# Designing a minibinder for the Microbacteriaceae HicA toxin

Target, the toxin of a toxin-antitoxin pair: MAAPQNITPDSRQILDQIEYHATTHKIGWNDLVTMLKEVAEVEESHGGGKIDVHLGNQRLEIRRPDGVPVSEATVLEVRRMFKHAGWMG

Starting binder, 67 residues: MSLEELAMHMLSFLAYMQKEMLRAAEKEKSEEGKREKRREAREFAKNFFKAWMKLEKELERAEAAAS

The site is mostly helical. Binder helix 1 covers the target's nonpolar I18, I27, M35 and V75. Helix 2 meets target F82 and W87, forms salt bridges with target E38 and R79, and hydrogen-bonds to target T8 and S11.

All structures and outcomes here are model predictions, and experiments might disagree. Each design applies swaps to the current lead, the best binder so far.

## Design 1

Q: What does F49E + M53W do?

A: It ranks far worse than the start, with no reliable placement on the target. On helix 2, binder F49 normally meets target F82, K83 and W87, and binder M53 meets target K83 and M88. Burying a charge or adding bulk may disrupt this largely nonpolar patch.

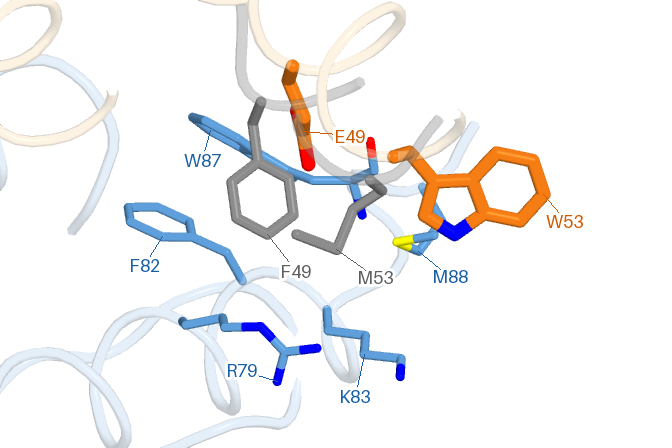
F49E + M53W overlaid on the earlier pose, with old side chains gray, new ones orange and target residues, including F82, W87 and M88, blue. Throughout, dashed lines are the polar contacts of just the one model drawn; some don't hold up in repeat predictions, and the text doesn't count them.

## Design 2

Q: How does H9R + A15V fare?

A: It ranks better and becomes the current lead. On helix 1, alanine 15 reaches only target D31, whereas valine also reaches target I27, L32 and M35. Filling this hydrophobic pocket plausibly outweighs binder position 9's lost hydrogen bond to target H25, though neither swap is tested alone.

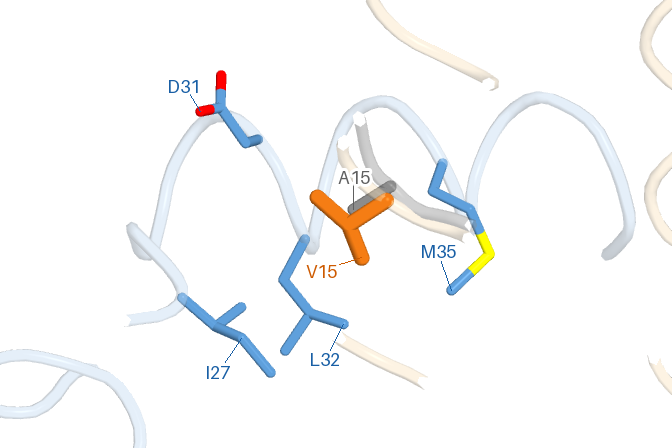
A15V with target I27, D31, L32 and M35.

## Design 3

Q: What follows from A45G + E56L?

A: The pair is predicted to destabilize the complex greatly, and no dependable pose emerges. Leucine cannot keep binder E56's salt bridge to target R79, while glycine may loosen helix 2 near target V39 and W87. Their effects cannot be separated.

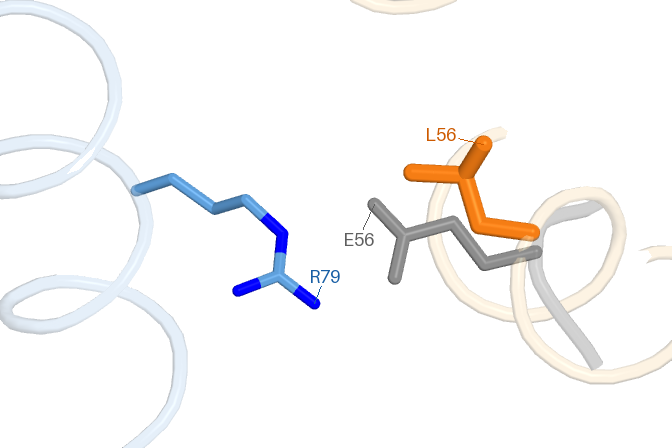
E56L overlaid on the earlier pose beside target R79.

## Design 4

Q: What about F13Y + F49L + M53D?

A: These swaps are predicted to stabilize the complex and are carried forward. Tyrosine keeps the ring contacts with target I18 and H21 and adds Q17. Leucine stays against target F82 and W87, trading K83 for V39. Aspartate leaves target K83 to hydrogen-bond with W87. Any of these changes in fit could contribute.

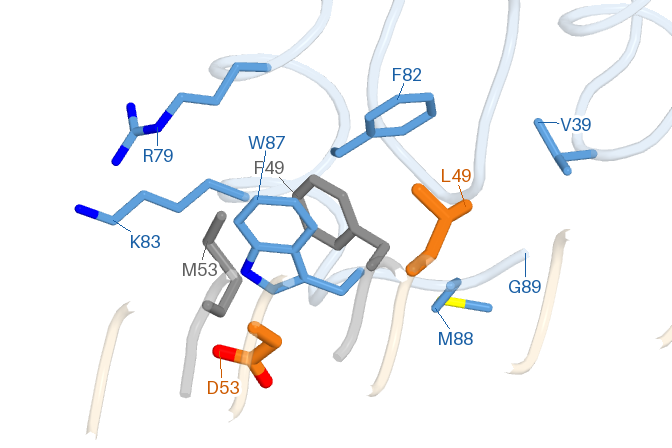
F49L + M53D with target V39, F82, K83 and W87.

## Design 5

Q: How does Q18P + A62L compare?

A: It ranks far worse. Leucine gains contact with target N6 and I7, but binder position 18 loses target M35 and E38, and binder L22 also loses target E38. Proline, lacking a backbone hydrogen-bond donor, probably distorts helix 1.

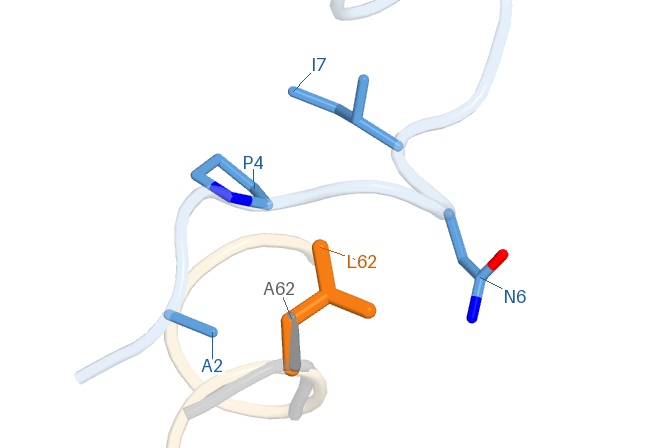
A62L with target N6 and I7.

## Design 6

Q: What happens with A7M + E56R?

A: Strong destabilization is predicted. Methionine reaches from helix 1 to target R79, but binder position 56 loses its salt bridge there, and binder L3 and E4 lose contacts. Placing one arginine near another may be unfavorable.

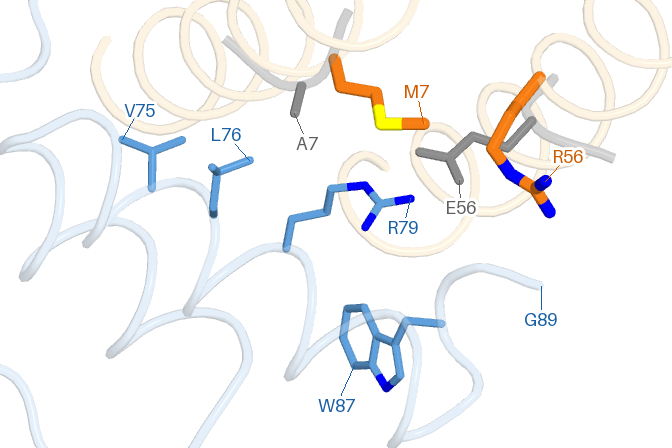
A7M + E56R with target L76, R79 and W87.

## Design 7

Q: Where does A7I + S12A + E58M rank?

A: Far worse than the current lead. Isoleucine gains target L76 and R79, but alanine drops serine's hydrogen bond to the target T24 backbone. On helix 2, methionine forfeits glutamate's hydrogen bonds to target T8 and S11. The added nonpolar contact may not repay these polar losses.

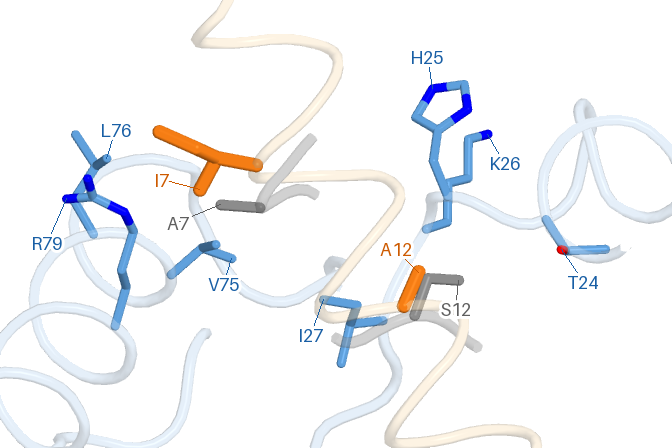
A7I + S12A with target T24, I27, L76 and R79.

## Design 8

Q: What does K46R + D53V do?

A: It ranks worse. On helix 2, arginine gains contact with target W87, while valine exchanges aspartate's hydrogen bond to that residue for contact with target M88. The exchange may be a poor one.

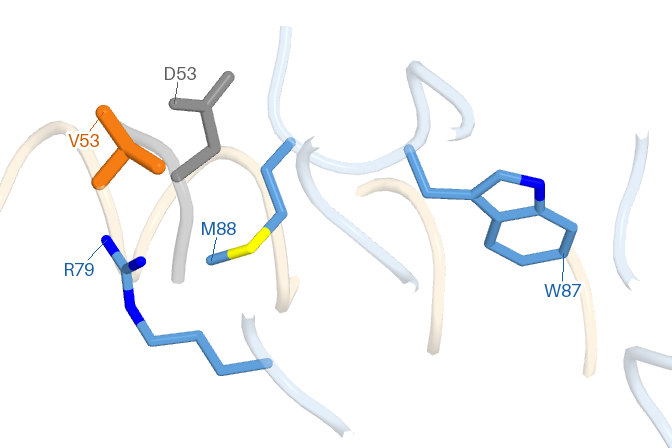
D53V with target R79, W87 and M88.

## Design 9

Q: How does L3E + L49F + D53M fare?

A: It is predicted to destabilize the complex, despite a new salt bridge from binder E3 to target R79. Restoring the starting residues at 49 and 53 sacrifices the target V39 contact and W87 hydrogen bond, suggesting that leucine and aspartate suit this patch better.

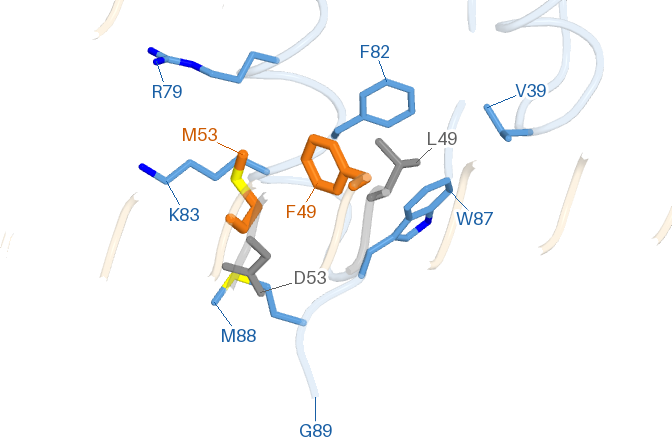
L49F + D53M with target V39, F82, K83 and W87.

## Design 10

Q: What about E5N + L6T + R9K?

A: This helix 1 variant ranks worse. Binder position 5 stays off the interface, position 6 loses glancing contact with target L15 and I18, and lysine gains a salt bridge to target E19. The contacts do not clearly explain the decline.

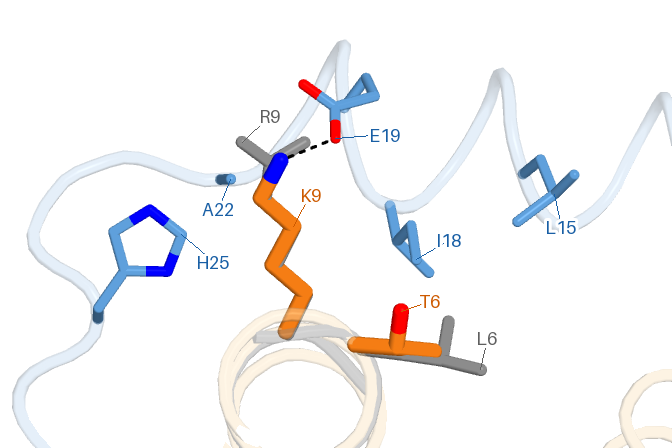
L6T + R9K with target L15, I18 and E19.

## Design 11

Q: What follows from Q18M + K46R?

A: The design ranks better and becomes the current lead. Methionine keeps glutamine's contacts with target M35 and E38, perhaps matching the former better because it is nonpolar. Arginine lies against target W87, and binder L49 gains target M88. K46R also appears in design 8, so its companion swap seems to matter.

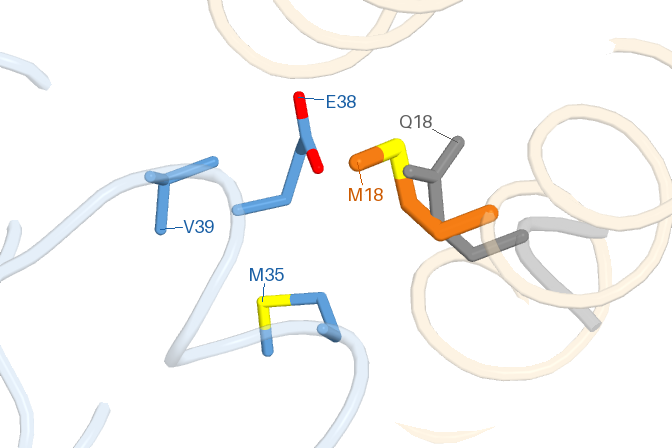
Q18M with target M35, E38 and V39.

## Design 12

Q: How does Y13E + M18A + E56R compare?

A: It ranks far worse. Glutamate hydrogen-bonds to target Q17 and H21, and the smaller alanine retains methionine's partners, but binder M10 loses target I14 and I18. Binder R56 now puts positive charge beside target R79, probably turning attraction into repulsion.

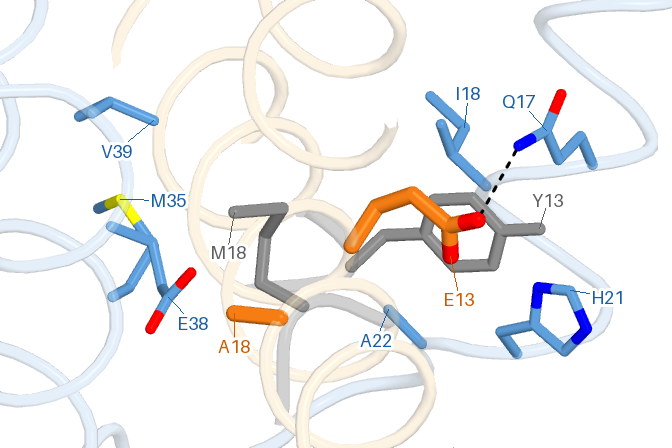
Y13E + M18A with target Q17, H21, M35 and E38.

## Design 13

Q: What happens with Y13D + L14W + R38L?

A: The swaps are predicted to destabilize the complex severely, leaving its arrangement uncertain. Aspartate removes the ring covering target I18 and H21, tryptophan may crowd target M35, and leucine cannot form a salt bridge with target E38.

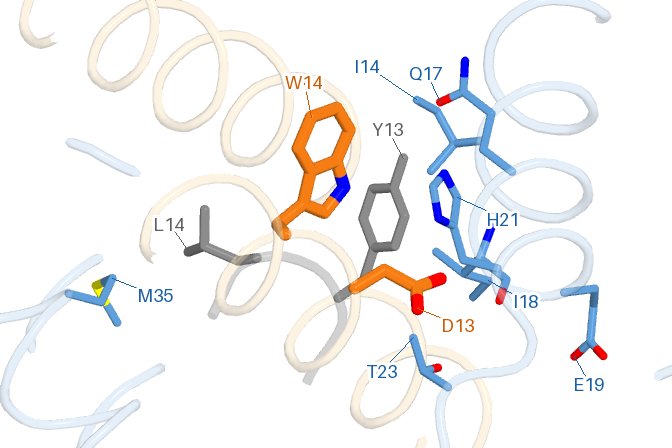
Y13D + L14W overlaid on the earlier pose near target I18, H21 and M35.

## Design 14

Q: Where does E4P + R9Y + S12A rank?

A: Far worse, and without a trustworthy pose. In the current lead, binder R9 forms a salt bridge with target E19, which tyrosine cannot reproduce. Proline may disturb helix 1 near target E72 and L76, and alanine removes a hydroxyl beside target H25.

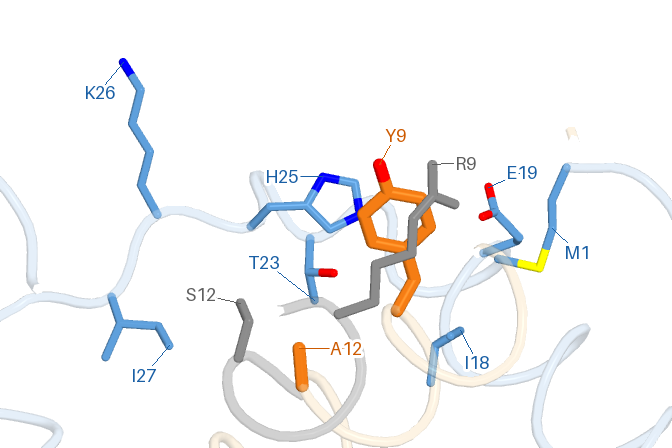
R9Y + S12A overlaid on the earlier pose near target E19, H25 and I27.

## Design 15

Q: What does A45R + A51T do?

A: It ranks far worse and cannot be placed reliably. On helix 2, binder A45 only grazes target V39 and W87, and binder A51 grazes target I14. Such light contacts explain little, though larger side chains may not fit.

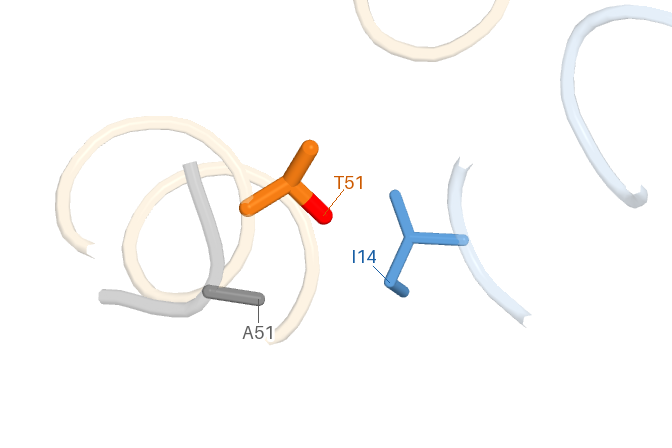
A51T overlaid on the earlier pose beside target I14.

## Design 16

Q: How does E4H + Y13S + A45E fare?

A: A large destabilization is predicted, with no settled binding mode. Serine removes the ring at binder position 13, histidine alters a contact with target E72 and L76, and glutamate may bury charge beside target V39 and W87.

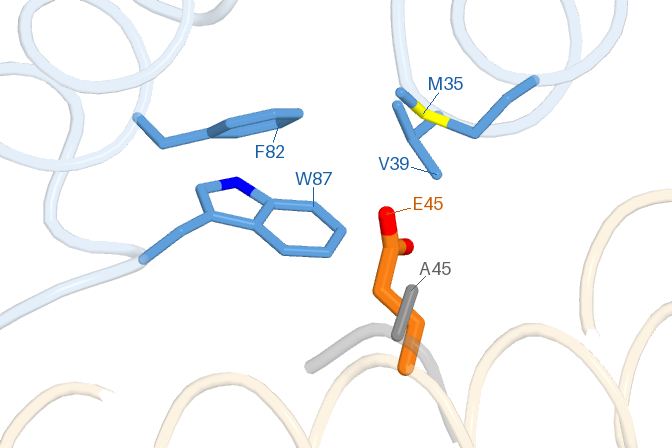
A45E overlaid on the earlier pose near target V39, F82 and W87.

## Design 17

Q: What about Y13F + E56A?

A: It ranks about the same, so the current lead stays. Phenylalanine preserves the contacts with target Q17, I18 and H21, while alanine gives up the target R79 salt bridge. Unless the effects cancel, neither the hydroxyl nor that bridge appears essential.

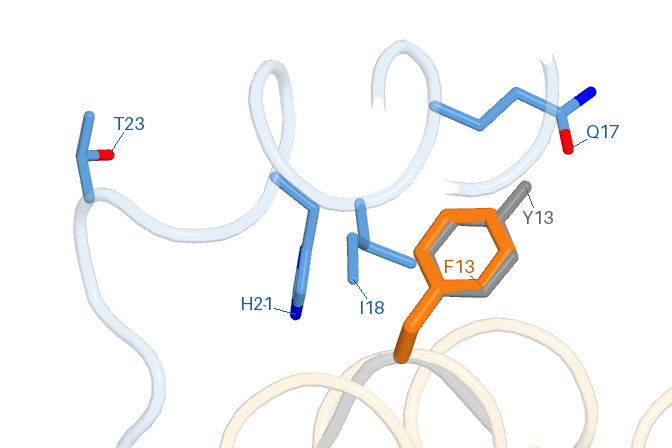
Y13F with target Q17, I18 and H21.

## Design 18

Q: What follows from Y13N + V15Y?

A: The pair ranks far worse and yields no convincing pose. Asparagine removes the aromatic surface facing target I18 and H21, while tyrosine may overfill valine's pocket between target I27, L32 and M35.

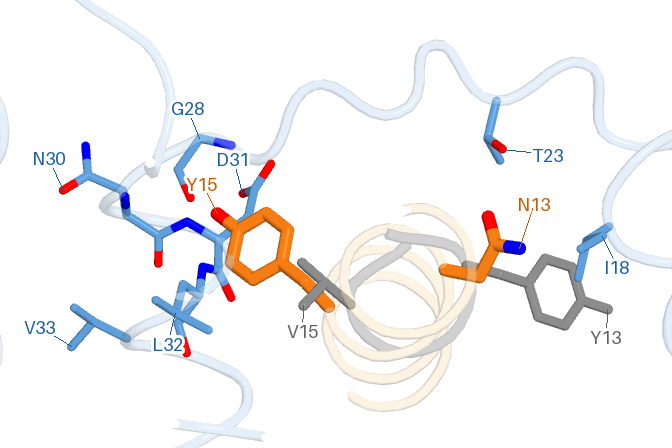
Y13N + V15Y overlaid on the earlier pose near target I18, D31 and L32.

## What this target wants

Design 11 is the overall best and ranks far better than the start. It carries H9R + F13Y + A15V + Q18M + K46R + F49L + M53D.

Final sequence: MSLEELAMRMLSYLVYMMKEMLRAAEKEKSEEGKREKRREAREFARNFLKAWDKLEKELERAEAAAS

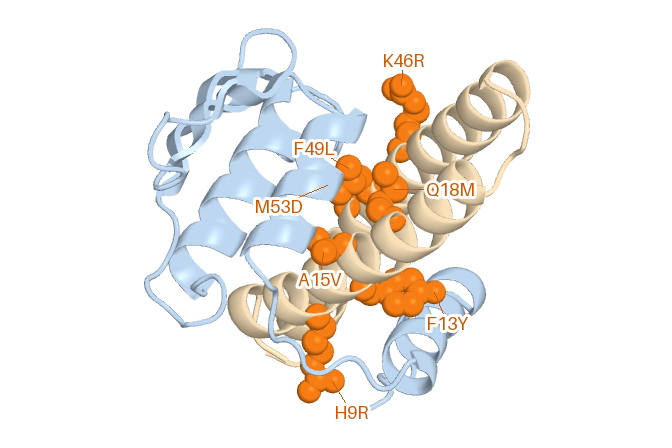
The final complex, with the target pale blue, the binder pale orange and side chains changed from the start as orange spheres.

On binder helix 1, the predictions favor an aromatic ring at 13 against target I18 and H21, a compact hydrophobic residue at 15 in the target's I27, L32 and M35 pocket, and methionine at 18. Arginine at 9 supplies polar contacts with target E19 and H25.

On helix 2, they favor leucine at 49, arginine at 46 and aspartate at 53 around target F82, W87 and M88, with alanines at 45 and 51. The best design also retains arginines at 38 and 42 facing target E38, and glutamate at 58 hydrogen-bonding to target T8 and S11.

Because the swaps come in groups, these preferences remain inferences. For the binder, the predictions argue against proline in helix 1, losing the ring at 13, bulky rings at 14 or 15, charge at 45 or 49, and positive charge at 56 beside target R79.